Scientist: How does a binder grip a surface where acidic side chains sit among arginines, small polar groups and exposed backbone? That is the problem at this site on a Corynebacterium methylated-DNA-[protein]-cysteine S-methyltransferase DNA binding domain-containing protein.

The target is: MDDLHDRVGEVLALIDDGEVTGYGEIAGAIGVPRGARAVARALANGGFGWDLAAPVIPVGTVRGGQGRSRHFIVPEMGEGENSRSAGLARRAVSFTRDGDNLLIPTSQCLDADELAERLGLSGR

The starting 90-residue minibinder is: GKLPATVEVLPSGIIITVDGKSKIELTKAEVREAFATKQSVVREIELQGERRAVSVGIYRKKDQATIRVRDDETGSPIARTTIPVKELFQ

Modelled complex:
């Protein structure tokens, strides 16, 4: 996995405005199915820039039932222009705020198969 | 996207078929609301022999609409299918 950083960067470039995904989805797309932590480390240390990386969210917690909404519950991080919410807003991702959490509708989330499909097309 | 899905547009709304036999029906109003707001619609269906709650979200990218079906409790993706936006609203 000496080129994990480059492969993560390739996937990040394929996430369009209004879209989010998870670390595990990226790991699955690049063929490292249990590599979510390695992807997270690559994102933390890789110098990609926040606008490129902000759409990658922890997708492990989902809230549903009340009020017909389905959304990931994602903690706010950072402050000001470097906050998660500011980064998501600049990428045109829809969300609402509930205290210290961001509620991100799941319809915006790319799965691993979708990312892999885009990655295969970009390699042409 | 672990299971195949198709979508059929009817005068009354849409039918999403998951795994060739599990059907999810949305009315036109539900489709319009989900498309406009990005909020999911929840249904209980029989899937692979079990009653399961699923959520159906609709996401637009350019002239295509992607319909995403997820497990309502866990958020895990179950299926997705894509249809031109103008076909979705005929």
């Amino acid at each position: 996995m000496d080129d994990l950083h480059d492969r993560v960067g390739e996937v990040l470039a394929l996430i369009d405005d209004g879209e989010v995904t998870g670390y595990g989805e990226i790991a699955g797309a690049i063929g490292v199915p249990r590599g979510a932590r390695a992807v997270a480390r690559a994102l933390a240390n890789g110098g990609f820039g926040w606008d490129l990386a902000a759409p990658v969210i922890p997708v492990g917690t989902v809230r549903g039932g009340q009020g017909r909404s389905r959304h990931f519950i994602v903690p706010e991080m950072g402050e000001g222009e470097n906050s998660r919410s500011a980064g998501l807003a600049r990428r045109a991702v829809s969300f609402t705020r509930d205290g210290d959490n961001l509620l991100i509708p799941t319809s915006q989330c790319l799965d691993a198969d979708e990312l892999a499909e885009r990655l295969g097309l970009s390699g042409r | 996207g672990k299971l195949p899905a198709t979508v059929e547009v009817l005068p009354s709304g849409i039918i999403i078929t998951v795994d060739g036999k599990s059907k999810i029906e949305l009315t036109k109003a539900e489709v319009r609301e989900a498309f406009a707001t990005k909020q999911s619609v929840v249904r209980e269906i029989e899937l692979q022999g079990e009653r399961r709650a699923v959520s159906v979200g609709i996401y637009r990218k350019k002239d295509q609409a992607t319909i995403r079906v997820r497990d309502d409790e866990t958020g895990s993706p179950i299926a997705r299918t894509t249809i031109p936006v103008k076909e979705l609203f005929q």

Colleague: All the structures and changes in binding here are computed predictions, with nothing measured at the bench. Each mutant is compared with the reference, meaning the best design so far.

Scientist: What does Q39→E do? This binder loop glutamine hydrogen-bonds to target S69.

Colleague: The mutant is predicted to bind better and becomes the reference. E39 rests against target H71 and hydrogen-bonds to it, plausibly because a carboxylate is a stronger acceptor than an amide.

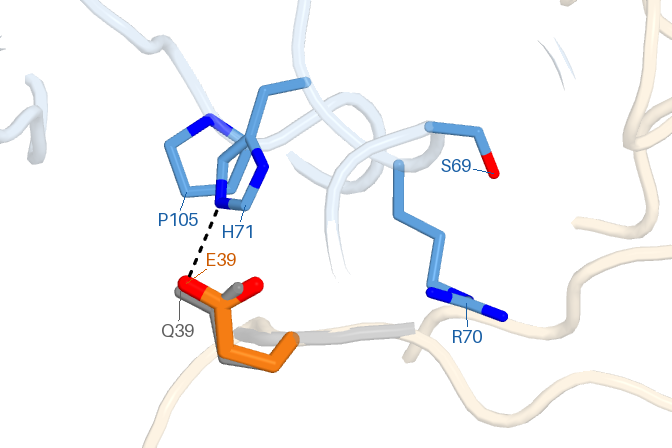
Q39→E near target S69 and H71, with the old side chain gray, the new one orange and target residues blue. Only one of the repeated predictions is pictured each time, with dashes for its possible hydrogen bonds; some don't hold up in repeat predictions, and the text doesn't count them.

Scientist: Binder R80, on a strand, forms salt bridges with target D111, E114 and E117. What about R80→Y?

Colleague: Predicted affinity decreases sharply. No reliable pose emerges, but removing the positive charge facing that acidic cluster is a likely cause.

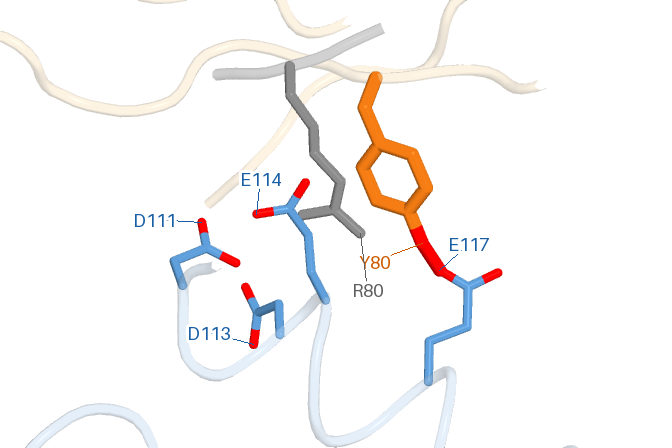
R80→Y beside target D111, E114 and E117.

Scientist: And K38→H? This loop lysine hydrogen-bonds to target S94 and touches Q108, while its backbone bonds to S107.

Colleague: A large predicted loss. The binder's placement becomes uncertain, so I can only suggest that histidine lacks the reach or flexibility needed here.

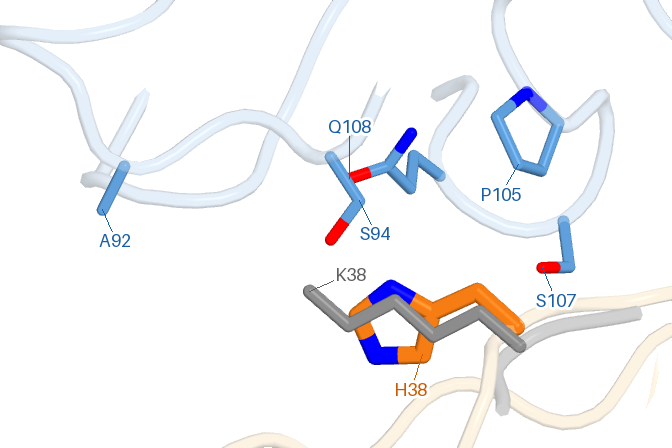
K38→H near target S94, S107 and Q108.

Scientist: Strand residue K61 pairs with target D16 and lies close to target R118. How does K61→H fare?

Colleague: Predicted affinity increases, and the swap is carried forward. H61 hydrogen-bonds to both residues. Being mostly neutral, it probably keeps hold of the aspartate without repelling the arginine.

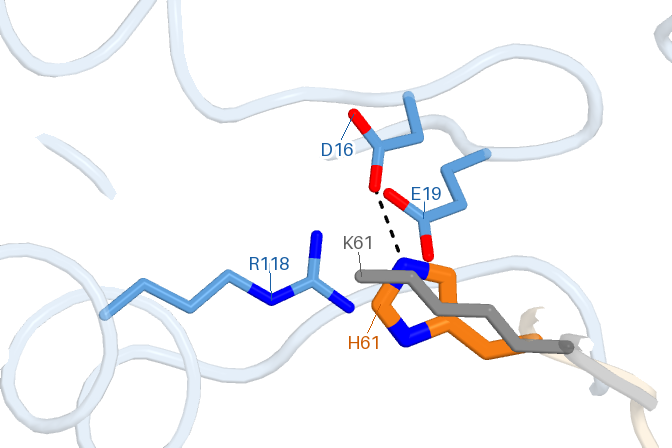
K61→H with target D16 and R118.

Scientist: The binder's R70, on a strand, leans on target T106. What follows from R70→K?

Colleague: It is predicted to bind worse. Lysine bonds to the T106 backbone, but binder K38, S55 and Y59 lose hydrogen bonds to the target. Arginine's shape seems to matter beyond its charge.

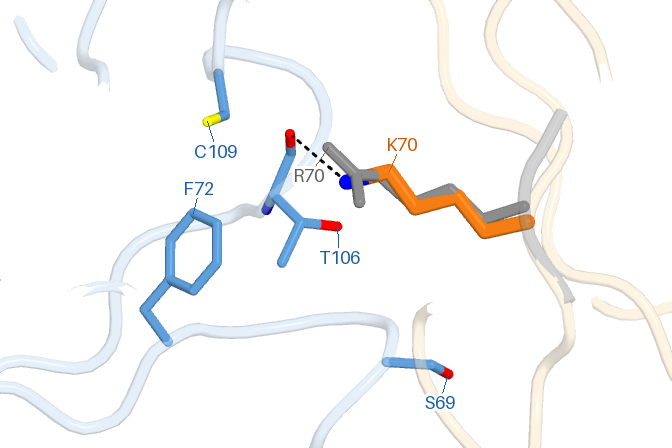
Binder R70→K near target T106 and C109.

Scientist: What about K2→Q, where the binder's loop lysine makes a salt bridge with target D113?

Colleague: Predicted binding is about the same, so the reference stays. Q2 hydrogen-bonds to target D111, perhaps offsetting the lost bridge.

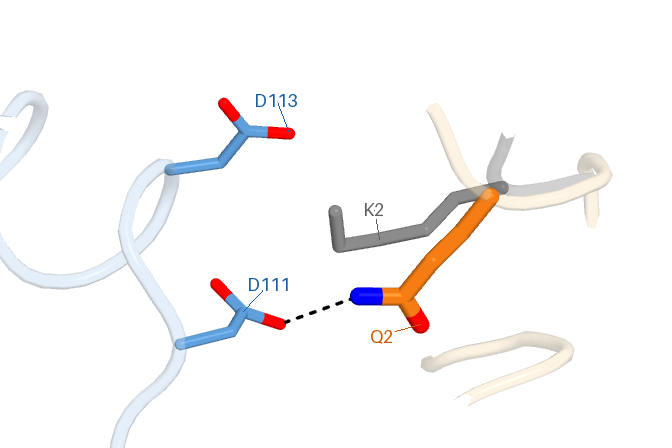
K2→Q beside target D111 and D113.

Scientist: Back at binder R80, with its bridges to target D111, E114 and E117, what does R80→F do?

Colleague: This mutant is predicted to bind far worse and has no dependable pose. As with tyrosine, an aromatic ring apparently cannot stand in for the charge.

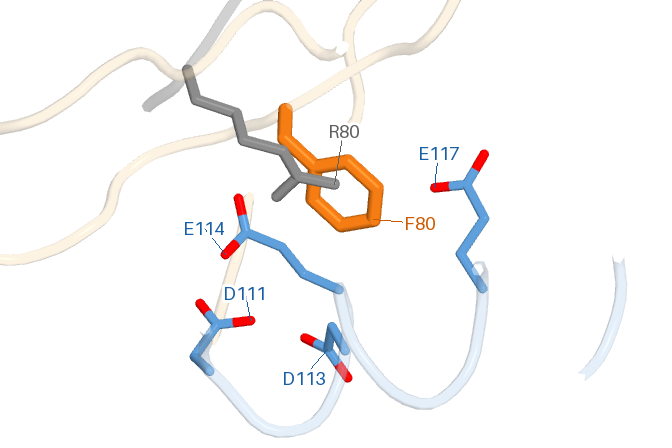
R80→F with target D111, E114 and E117.

Scientist: And binder R70→T, at the contact with target T106?

Colleague: Predicted affinity decreases steeply. Threonine makes no lasting target contact, presumably being too short. Binder E39 and S40 pick up bonds to target S69, but the same hydrogen bonds disappear as with lysine.

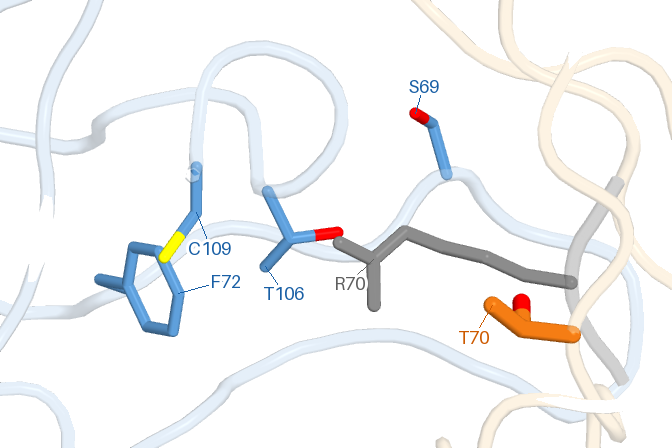
Binder R70→T near target S69 and T106.

Scientist: Binder loop residue D72 hydrogen-bonds to target S69 and pairs with the target's R70. What happens with D72→Q?

Colleague: Essentially no predicted change, and D72 stays. Glutamine gives up the salt bridge but keeps the S69 bonds, while binder Y59 gains contact with target S107. That bridge therefore looks dispensable.

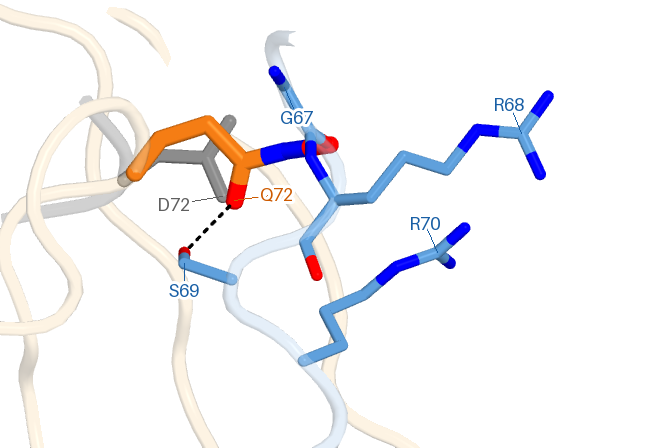
D72→Q beside target S69 and R70.

Scientist: G75, in a binder loop, only grazes target S69. How about G75→Y?

Colleague: That brings a predicted loss. The ring lies against target F72, T106 and C109, and binder R70 trades its T106 packing for bonds to the target backbone. Those contacts do not readily explain the loss, though the loop may need glycine's flexibility.

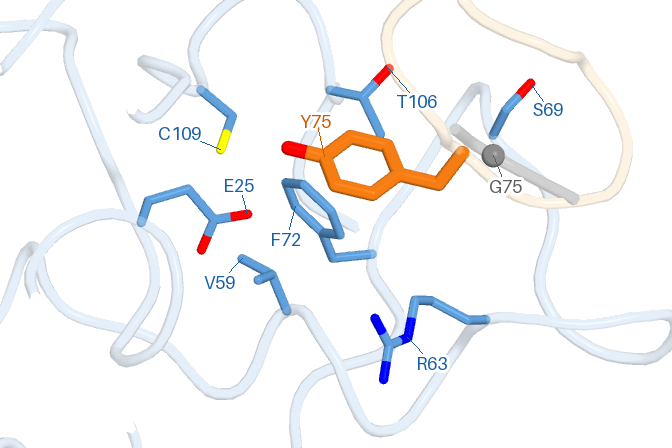
G75→Y among target S69, F72, T106 and C109.

Scientist: What if the binder arginine touching target T106 takes the swap R70→P?

Colleague: The mutant is predicted to bind much worse. Proline has no stable target contact, and binder S55 and Y59 lose hydrogen bonds. Lost reach is again a likely cause, and proline may also strain the strand.

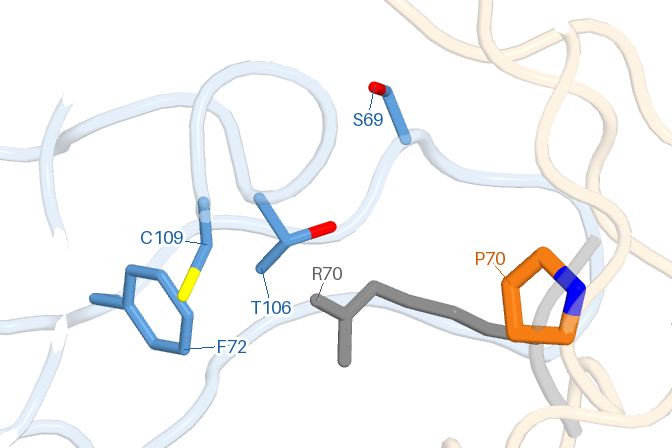
Binder R70→P near target T106 and C109.

Scientist: Strand residue Y59 touches target G18, E19 and Q108, and hydrogen-bonds to E19 and the D17 backbone. What does Y59→V do?

Colleague: It gives a large predicted gain and joins the reference. Valine settles against target S107, and binder E39 and S40 gain bonds to target S69, although K38 and S55 lose hydrogen bonds. A compact, strand-favoring side chain may let the surfaces seat better, despite giving up tyrosine's contacts.

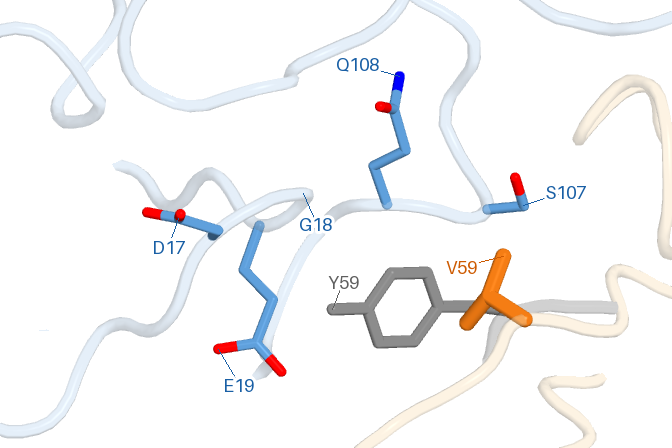
Y59→V with target D17, G18, E19, S107 and Q108.

Scientist: On the same strand, G57 just brushes target S107. And G57→H?

Colleague: Predicted affinity decreases greatly. Histidine hydrogen-bonds to S107, but the binder shifts, breaking links from its K2, S40 and R68 to target D111, S69 and C109, respectively. There is probably too little room for a ring.

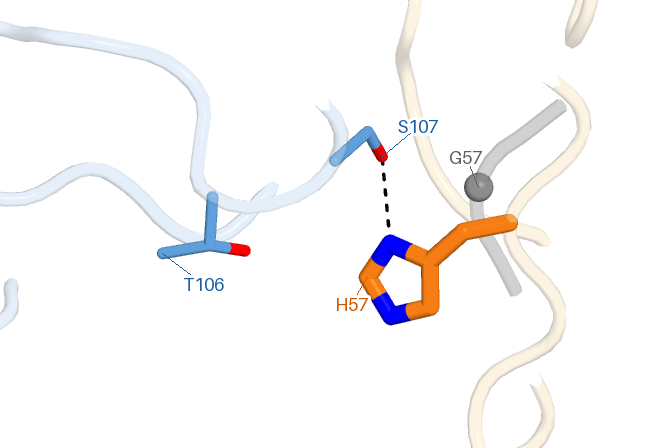
G57→H beside target T106 and S107.

Scientist: Binder V42, also on a strand, has no consistent contact with the target. What about V42→E?

Colleague: Predicted affinity holds about level, leaving the reference as it is. E42 forms a salt bridge with target R70, but binder S40 loses its backbone bond to target S69, so the effects may cancel.

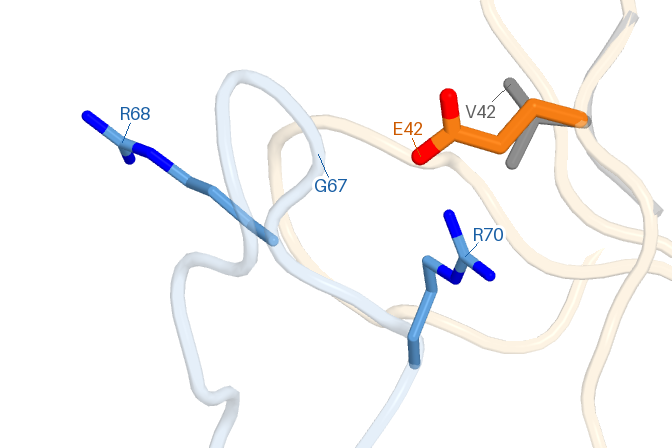
V42→E near target R68 and R70.

Scientist: Take that loop serine, with its backbone bond to target S69. How does S40→Y fare?

Colleague: A heavy predicted loss. Tyrosine keeps the bond and adds others to target T106 and S107, yet binder R68 and R70 both let go of the target's C109 backbone. The added bulk seems to displace more valuable interactions.

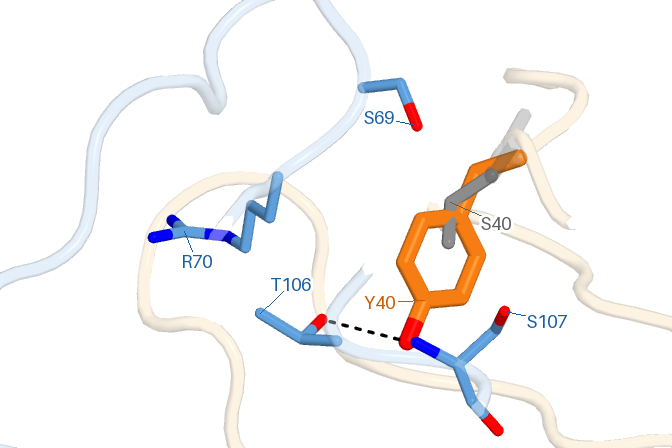
S40→Y with target S69, T106 and S107.

Scientist: And R80→Q, at the binder arginine bridging target D111, E114 and E117?

Colleague: It is predicted to bind worse. Glutamine still touches E114 and hydrogen-bonds to it, but the salt bridges vanish, as does the one from binder D72 to target R70. Together with the aromatic swaps, this suggests that position 80 needs positive charge.

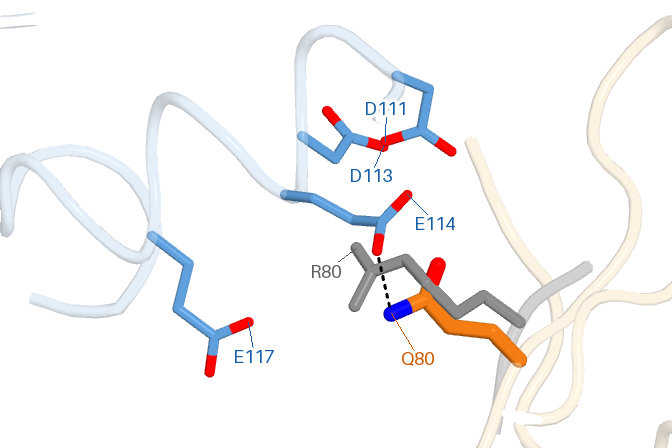
R80→Q beside target D111, E114 and E117.

Scientist: Which design ranks highest overall?

Colleague: The one combining Q39→E, K61→H and Y59→V. It is predicted to bind far better than the start, with a confidently modelled interface.

Its sequence is: GKLPATVEVLPSGIIITVDGKSKIELTKAEVREAFATKESVVREIELQGERRAVSVGIVRHKDQATIRVRDDETGSPIARTTIPVKELFQ

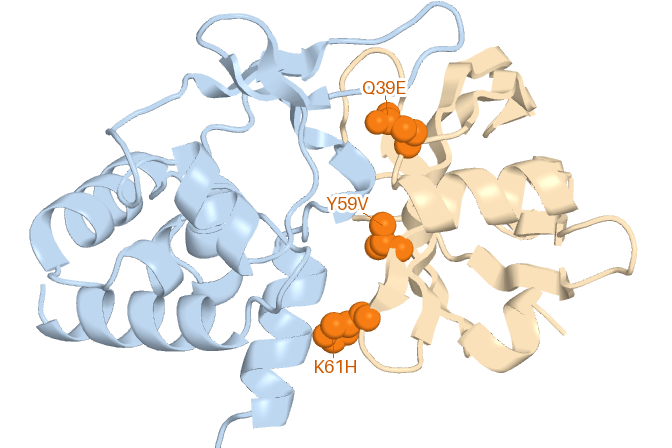
The whole final complex, with the target pale blue, the binder pale orange and side chains that differ from the start as orange spheres.

Scientist: So what does this target want from a binder?

Colleague: The predictions favor arginine at binder position 80, facing target D111, E114 and E117, and arginine at 70, which joins binder R68 in bonding to the target's C109 backbone. They prefer lysine to histidine at 38, beside target Q108. They also favor glutamate at 39 for target S69 and H71, compact valine at 59 against target S107, and a mostly neutral hydrogen-bonding group at 61 between target D16 and R118.

Binder positions 2, 42 and 72 look more tolerant, with salt bridges there making little predicted difference. The things to avoid are neutralizing position 80, shortening 70, and putting rings at 40, 57 or 75, where extra contacts come with lower predicted affinity.